# Nanobody mutations against a UvrD-like helicase C-terminal domain-containing protein

Target, a UvrD-like helicase C-terminal domain-containing protein from Actinomycetes (possibly a single domain): MRSSGIVPWDLAVTPTALTDATVQAVQRLQQRWSSGTVGVIAPEARIAGLRAALNSVPVLTATQFKGLEWDATVLVDPDGIAGEPRGWNGLYVALTRCTQELGQIRVV

Starting binder, a nanobody (VHH): QVQLVESGGGLVQAGGSLRLSCAASGSVSNIISTGWYRQAPGKERELVAAIRGRDGRTYYADSVKGRFTISRDNAKNTVYLQMNSLKPEDTAVYYCAAIDRTTLEIYWGQGTQVTVSS

Predicted starting complex, target first:
């Protein structure tokens, strides 16, 4: 359980709304955790598009996240993450290394 | 609110085979993927194999490729780990784990002991 007590949130969006929803979620988290670390974990196929829209926080694959710990994490397309090599392990690490607030944005 | 129950562990001689089962009950439609982890005494828990719920895509650790096969029976909500050509180094407690899509909770089974004698 994260020390903030905030229950992980879940947002389902269409593929075309994914980037904008992620930008908005990161902006809210940066305001809430202005003294902390905020980051995004996404499948490799989505990294370039998300980095183009998000230049203020790290945007990593689950494999790239190894060894990190953030105050707040946005998991983008966790189903896509789970389909990558070592993606399942990366989800496990992300879920256990986020200390304050965790949320996901799922593509439907 | 997913419960996972492992079975199929036991004692086997090197070169032998075992089939582990991980039966899921409860809100099973919320599972992103199911994975098998193992933990040997004095070692950290390591991912062995995983299967994605949506399309059945699989992952294997290098140490088990070609020897272990993960599969799923959707009708029974059960994930299997077929372990062939077992080695003493495979001795561990094997846990199945699943991630709930909506709560992001990790559900673990109780673990099943696999012991491979030389």
């Amino acid at each position: 359980m994260r020390s903030s007590g905030i229950v992980p949130w879940d947002l389902a969006v269409t593929p075309t709304a994914l980037t904008d929803a992620t930008v908005q979620a990161v902006q809210r988290l940066q305001q809430r955790w202005s003294s902390g670390t905020v980051g995004v974990i996404a499948p490799e196929a989505r990294i370039a598009g998300l980095r183009a829209a998000l230049n203020s926080v790290p945007v990593l694959t689950a494999t790239q996240f190894k060894g990190l710990e953030w105050d707040a994490t946005v998991l983008v397309d966790p189903d896509g993450i789970a389909g990558e090599p070592r993606g399942w392990n990366g989800l496990y690490v992300a879920l256990t290394r986020c200390t304050q607030e965790l949320g996901q944005i799922r593509v439907v | 609110q997913v419960q996972l129950v492992e079975s199929g562990g036991g004692l086997v001689q090197a070169g032998g085979s075992l089939r582990l089962s991980c039966a899921a009950s409860g809100s099973v439609s919320n599972i992103i993927s199911t994975g098998w982890y193992r933990q040997a005494p004095g070692k950290e828990r390591e991912l062995v194999a995983a299967i994605r719920g949506r399309d059945g895509r699989t992952y294997y650790a290098d140490s088990v490729k070609g020897r272990f096969t993960i599969s799923r029976d959707n009708a029974k909500n059960t994930v299997y780990l077929q372990m062939n050509s077992l080695k003493p180094e495979d001795t561990a407690v094997y846990y199945c784990a699943a991630i709930d899509r909506t709560t992001l909770e990790i559900y673990w089974g109780q673990g099943t002991q696999v012991t491979v004698s030389s």

The site centres on target Trp88, surrounded by binder Ser33, Tyr37, Leu47, Ala50, Ala97 and Ile99. The binder's CDR3 loop covers a hydrophobic patch that includes target Leu91, Tyr92 and Leu95, while CDR2 meets the stretch from target Asp79 to Arg86.

Numbering is sequential along each chain and follows no antibody scheme. Every mutation is in the binder and is made on the running best. The structures and binding changes described here are computed predictions, not laboratory observations.

## Trial 1

Thr34→Ile changes a CDR1 residue that grazes target Trp88, and Ile106→Val shortens a CDR3 residue resting on target Tyr92 and Leu95. This variant is predicted to bind less tightly than the running best, here the starting design.

No reliable pose emerges. Valine may cover the hydrophobic patch less fully, although Ile34 could also be responsible.

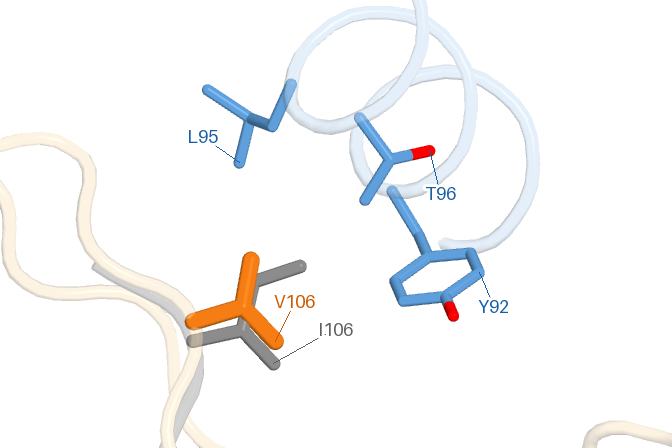
Ile106→Val beside target Tyr92, Leu95 and Thr96, with the old side chain gray, the new one orange and target residues blue. Throughout, dashed lines are the polar contacts of just the one model drawn; only those that persist from model to model count as bonds in the text.

## Trial 2

Ile99→Val and Leu104→Ile both alter CDR3. Ile99 touches target Trp88, Leu91 and Leu95, while Leu104 sits among target Pro8, Leu75, Leu95, Leu102 and Gln104. Predicted affinity after these mutations is greatly reduced.

The new contacts are uncertain. Even conservative changes, such as removing a methyl group or moving a branch, may spoil a close fit.

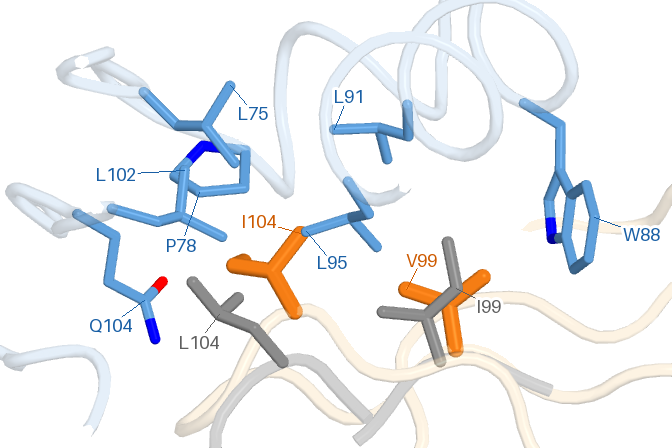
Ile99→Val and Leu104→Ile, overlaid on the earlier pose, with target Leu75, Trp88, Leu91 and Leu95.

## Trial 3

Ser33→Leu replaces a CDR1 residue that touches and hydrogen-bonds to target Trp88. Arg57→Asn replaces a CDR2 residue that lies against target Gly83 and hydrogen-bonds to its backbone. Carrying both, the binder forms a much weaker modelled interaction than the running best.

The variant cannot be placed confidently. Leucine lacks serine's hydroxyl and may crowd the tryptophan.

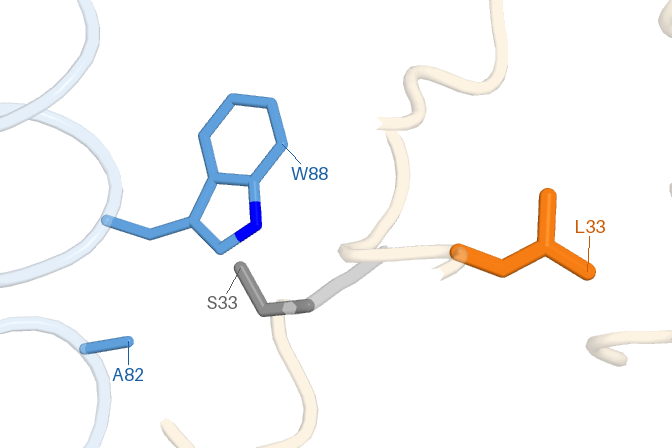
Ser33→Leu, overlaid on the earlier pose, with target Ala82 and Trp88.

## Trial 4

Ser33→Met changes the same neighbour of target Trp88. Arg52→Tyr replaces a CDR2 residue that hydrogen-bonds to the backbone of target Asp79 and covers target Ala82 and Gly83. Of the running best and this variant, the better predicted binder is the running best, by far.

The binding geometry is unresolved. Both larger residues tried at position 33 accompany large losses, suggesting limited room, though neither is tested alone.

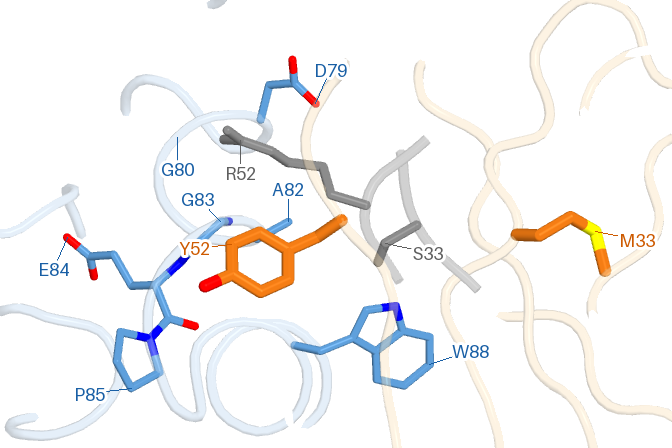
Ser33→Met and Arg52→Tyr, overlaid on the earlier pose, with target Asp79, Ala82, Gly83 and Trp88.

## Trial 5

Arg54→Ser in CDR2 and Thr103→Ser in CDR3 change residues that only brush target Asp79 and Pro8, respectively. The binder bearing them is expected to engage the target less tightly than the running best does.

There is no dependable pose to inspect. Removing a positive charge near the aspartate may cost attraction even without close contact.

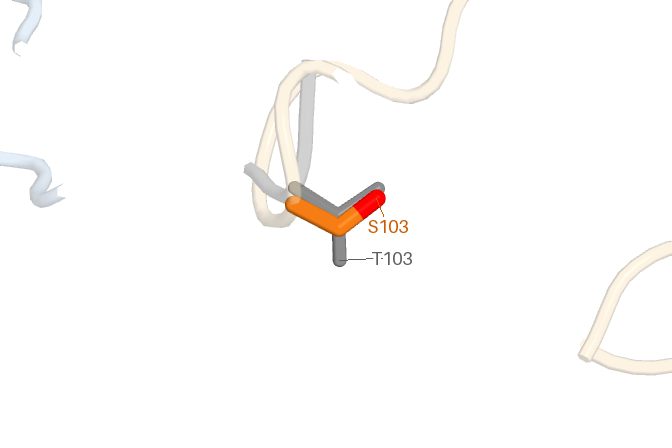
Thr103→Ser, with no target residue near enough to draw.

## Trial 6

Asp100→Val replaces a CDR3 residue with no lasting target contact, alongside Thr103→Ser near target Pro8. This variant is predicted to bind less tightly than the running best.

Its placement is uncertain, and the contacts do not explain the loss. Either original residue might help shape the loop.

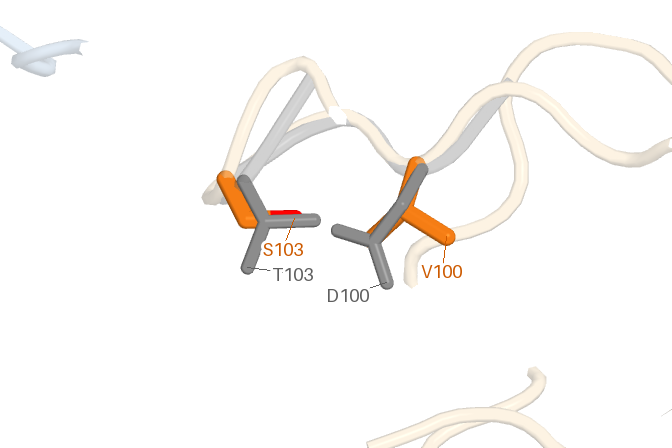
Asp100→Val and Thr103→Ser, with no target residue near enough to draw.

## Trial 7

Arg57→Tyr removes the side chain that hydrogen-bonds to target Gly83, and Ile106→Val trims the one on target Tyr92 and Leu95. Computed affinity after this pair is sharply reduced.

No trustworthy complex results. The drop exceeds that in trial 1, which shares Val106, so tyrosine may be a poor fit at position 57.

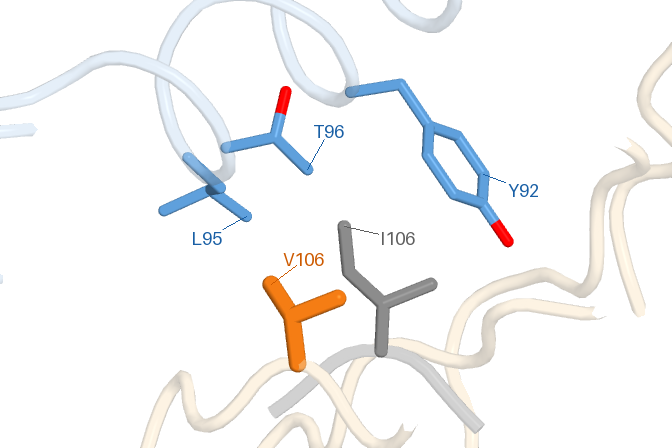
Ile106→Val with target Tyr92, Leu95 and Thr96.

## Trial 8

Arg54→Asn changes the residue skirting target Asp79, and Thr102→Glu changes a CDR3 residue in faint contact with target Asp10 and Gln104. With these mutations, the predicted interaction is far weaker than that of the running best.

New contacts cannot be assigned. Both changes make the binder more negative near target aspartates, so unfavourable electrostatics is plausible.

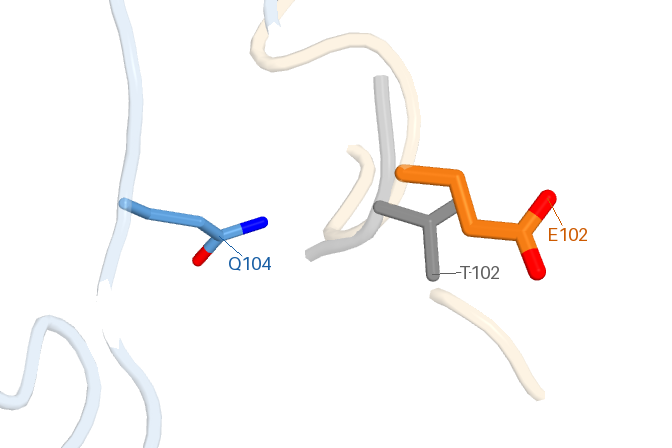
Thr102→Glu beside target Gln104.

## Trial 9

Ile32→Trp enlarges the CDR1 residue on target Pro78, and Arg57→Thr shortens the one on target Gly83. Between this variant and the running best, the prediction favours the running best.

The pose is unreliable. Tryptophan may be too bulky beside the proline, but its effect cannot be separated from that of Thr57.

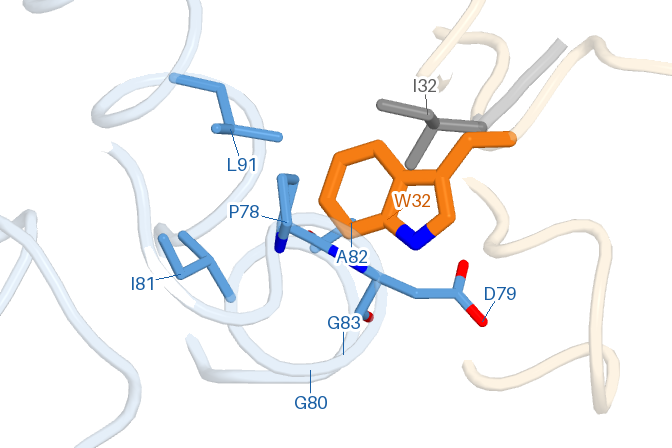
Ile32→Trp, overlaid on the earlier pose, with target Pro78, Asp79, Ala82 and Leu91.

## Trial 10

Tyr59→Trp replaces a CDR2 residue that leans on and hydrogen-bonds to target Arg86. Ala98→Ser changes a CDR3 residue at the fringe of target Trp88. The binder bearing both is predicted to engage the target far more tightly than the running best does, and both are carried forward.

Trp59 packs against target Pro85 instead of Arg86, while Ser98 stays marginal. Aromatic faces pair well with proline rings, which may explain the gain, though Ser98 could contribute indirectly.

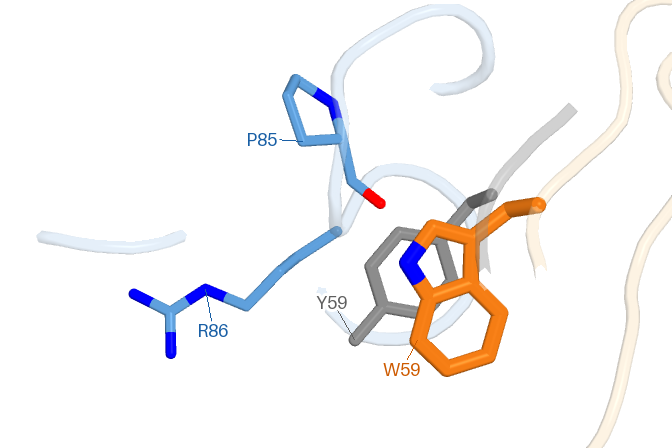
Tyr59→Trp with target Pro85 and Arg86.

## Trial 11

Arg52→Pro replaces the residue contacting target Ala82, Gly83 and the Asp79 backbone. Arg54→Lys changes one that scarcely reaches target Asp79. This variant is predicted to bind more tightly than the running best and takes its place.

Pro52 loses the hydrogen bond but keeps the packing, and Lys54 forms a salt bridge with target Asp79. Binder Arg57 now bonds backbone to backbone with target Gly83 and shifts its packing to target Pro85. Binder Ile32 picks up its original contact with target Pro78, while binder Leu47 leaves target Asn89. The salt bridge and a stiffer CDR2 may both help.

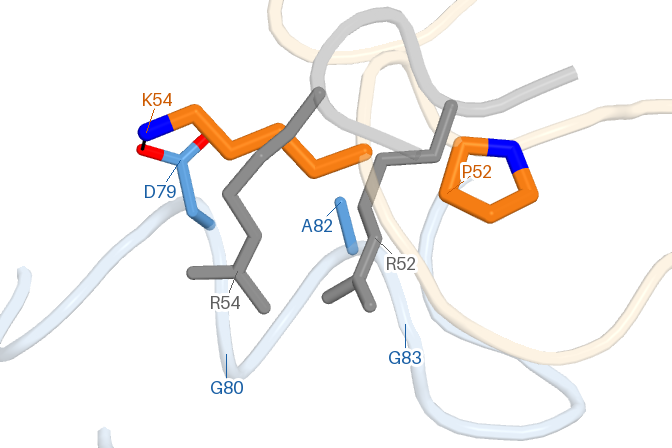
Arg52→Pro and Arg54→Lys with target Asp79, Gly80, Ala82 and Gly83.

## Trial 12

Ile32→Val shortens the residue on target Pro78, and Ser98→Leu enlarges one that grazes target Trp88. Modelled affinity after these mutations falls steeply.

No clear pose is found. Valine may leave a gap at the proline, or leucine may distort the base of CDR3.

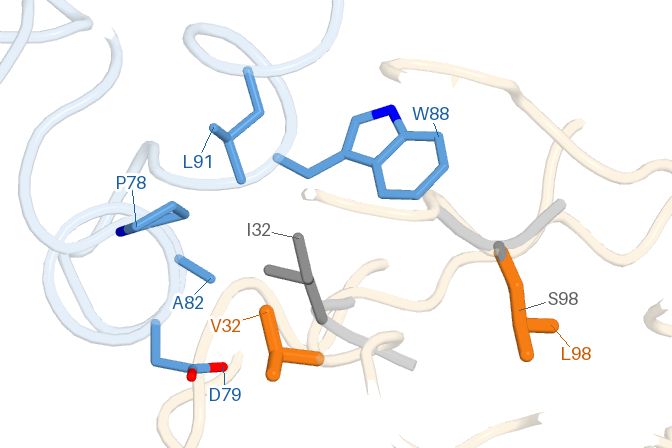
Ile32→Val and Ser98→Leu, overlaid on the earlier pose, with target Pro78, Trp88 and Leu91.

## Trial 13

Thr58→Trp changes a CDR2 residue that brushes target Pro85. Ile99→Tyr changes the one nestled against target Trp88, Leu91 and Leu95. Carrying both, the binder is expected to interact much more weakly than the running best.

Its contacts are undetermined. Together with trial 2, this suggests that position 99 needs isoleucine's size, although both trials include another mutation.

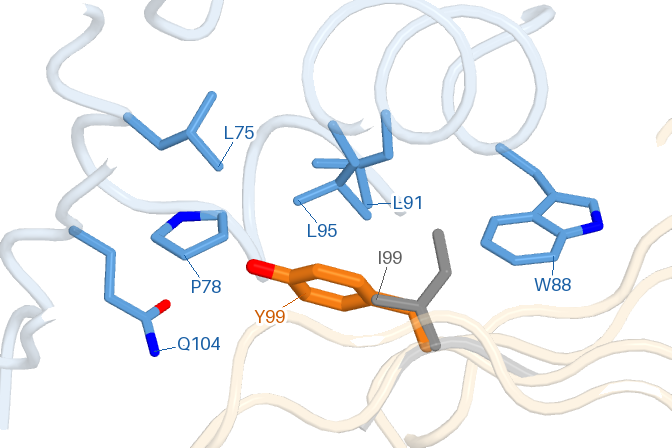
Ile99→Tyr with target Leu75, Trp88, Leu91 and Leu95.

## Trial 14

Gly35→Arg adds a side chain in CDR1 at the edge of target Trp88. Arg101→Lys alters a CDR3 residue that forms a salt bridge with target Asp79, lies against target Arg106 and hydrogen-bonds through its backbone to target Gln104. Of the two designs, the running best is much the better predicted binder.

The variant has no credible pose. Arg35 may crowd the tryptophan, and lysine may not reproduce arginine's reach and flat packing surface.

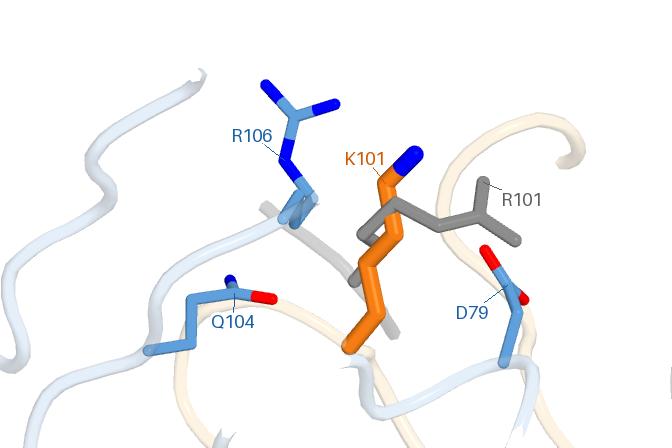
Arg101→Lys, overlaid on the earlier pose, with target Asp79, Gln104 and Arg106.

## Trial 15

Ile32→Phe changes the contact with target Pro78, and Gly56→His replaces a CDR2 residue just within reach of target Gly83. The binder bearing them is computed to engage the target far less tightly than the running best does.

Its orientation is uncertain. Position 32 may prefer isoleucine's shape, or the CDR2 turn may need glycine's flexibility.

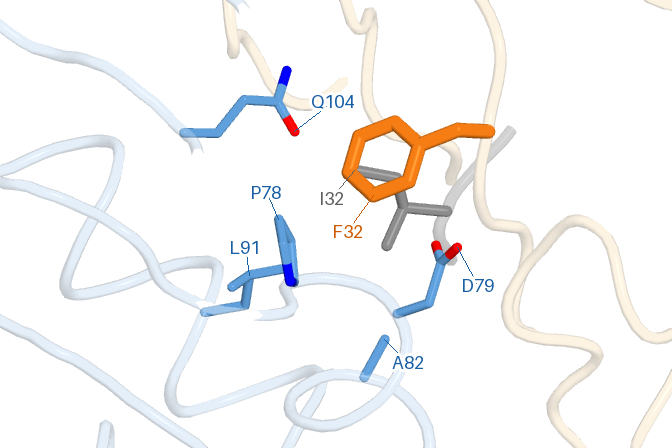
Ile32→Phe with target Pro78, Asp79, Ala82 and Leu91.

## Trial 16

Arg57→Val replaces the residue resting on target Pro85 and sharing a backbone hydrogen bond with target Gly83. Ser98→Asn changes a marginal neighbour of target Trp88. This variant is predicted to bind more tightly than the running best, and both mutations are kept.

Val57 retains the same contacts and Asn98 remains peripheral, so contacts alone do not explain the gain. Valine may favour an extended backbone suited to the hydrogen bond.

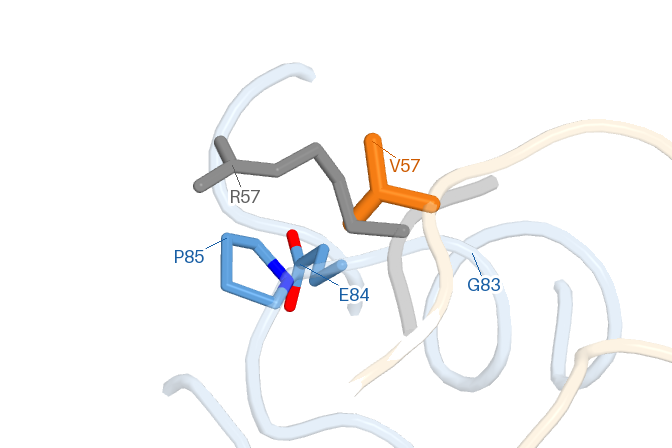
Arg57→Val with target Gly83, Glu84 and Pro85.

## Trial 17

Val57→Ala trims the residue beside target Gly83 and Pro85, and Ile106→Arg replaces the one covering target Tyr92 and Leu95. Expected affinity after this pair is greatly reduced.

The complex cannot be modelled reliably. A charge on the hydrophobic patch is probably costly, and alanine offers the proline less surface.

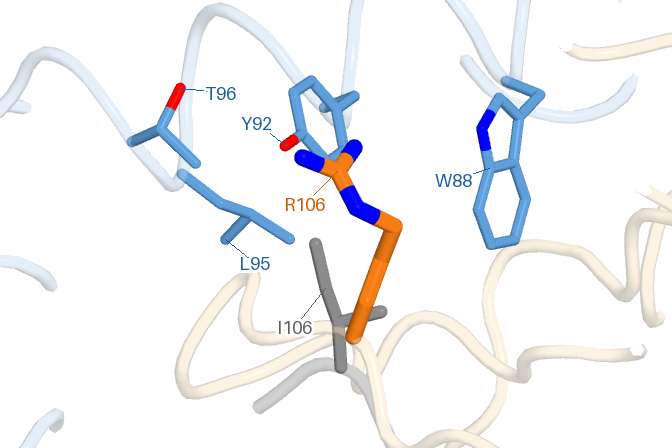
Ile106→Arg, overlaid on the earlier pose, with target Trp88, Tyr92, Leu95 and Thr96.

## Trial 18

Thr34→Leu changes a residue in light contact with target Trp88. Arg101→Tyr replaces the partner of target Asp79 and Gln104, which also lies against the like-charged target Arg106. Carrying these, the binder forms a far weaker predicted interaction than the running best.

No firm pose is available. Losing the salt bridge may outweigh any relief of repulsion, though Leu34 may also matter.

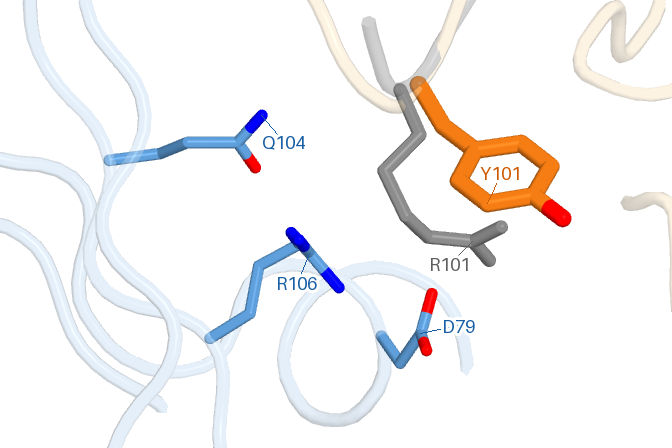
Arg101→Tyr with target Asp79, Gln104 and Arg106.

## The overall best design

The overall best comes from trial 16: QVQLVESGGGLVQAGGSLRLSCAASGSVSNIISTGWYRQAPGKERELVAAIPGKDGVTWYADSVKGRFTISRDNAKNTVYLQMNSLKPEDTAVYYCANIDRTTLEIYWGQGTQVTVSS

It carries Arg52→Pro, Arg54→Lys, Arg57→Val, Tyr59→Trp and Ala98→Asn. Its interface is modelled with confidence, and it is predicted to bind far better than the starting design.

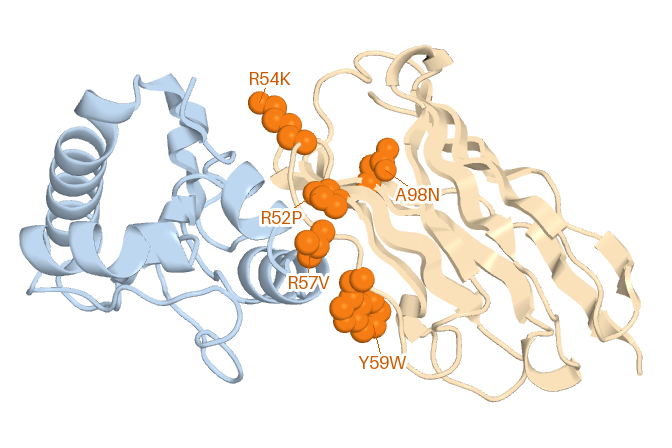
The whole final complex, with the target pale blue, the binder pale orange and side chains that differ from the start as orange spheres.

## What this target wants from a binder

The predictions favour a snug pocket for target Trp88, built from binder Tyr37, Leu47 and Ile99 and the small Ser33, Ala50 and Ala97. Aliphatic binder residues cover the nearby hydrophobic surface: Ile99, Leu104 and Ile106 around target Leu95, and Ile32 on target Pro78.

They also favour positive partners for target Asp79, here binder Lys54 and Arg101. In CDR2, the preferred arrangement has compact Pro52 against target Ala82 and Gly83, Val57 and aromatic Trp59 against target Pro85, and a backbone hydrogen bond from Val57 to target Gly83.

The predictions argue against bulk at binder positions 33 and 35, reshaping the aliphatic residues at 32, 99, 104 and 106, placing charge on the hydrophobic patch, replacing Arg101, and making the binder more negative near the target's aspartates. Because every trial pairs two mutations, each single-position preference remains an inference.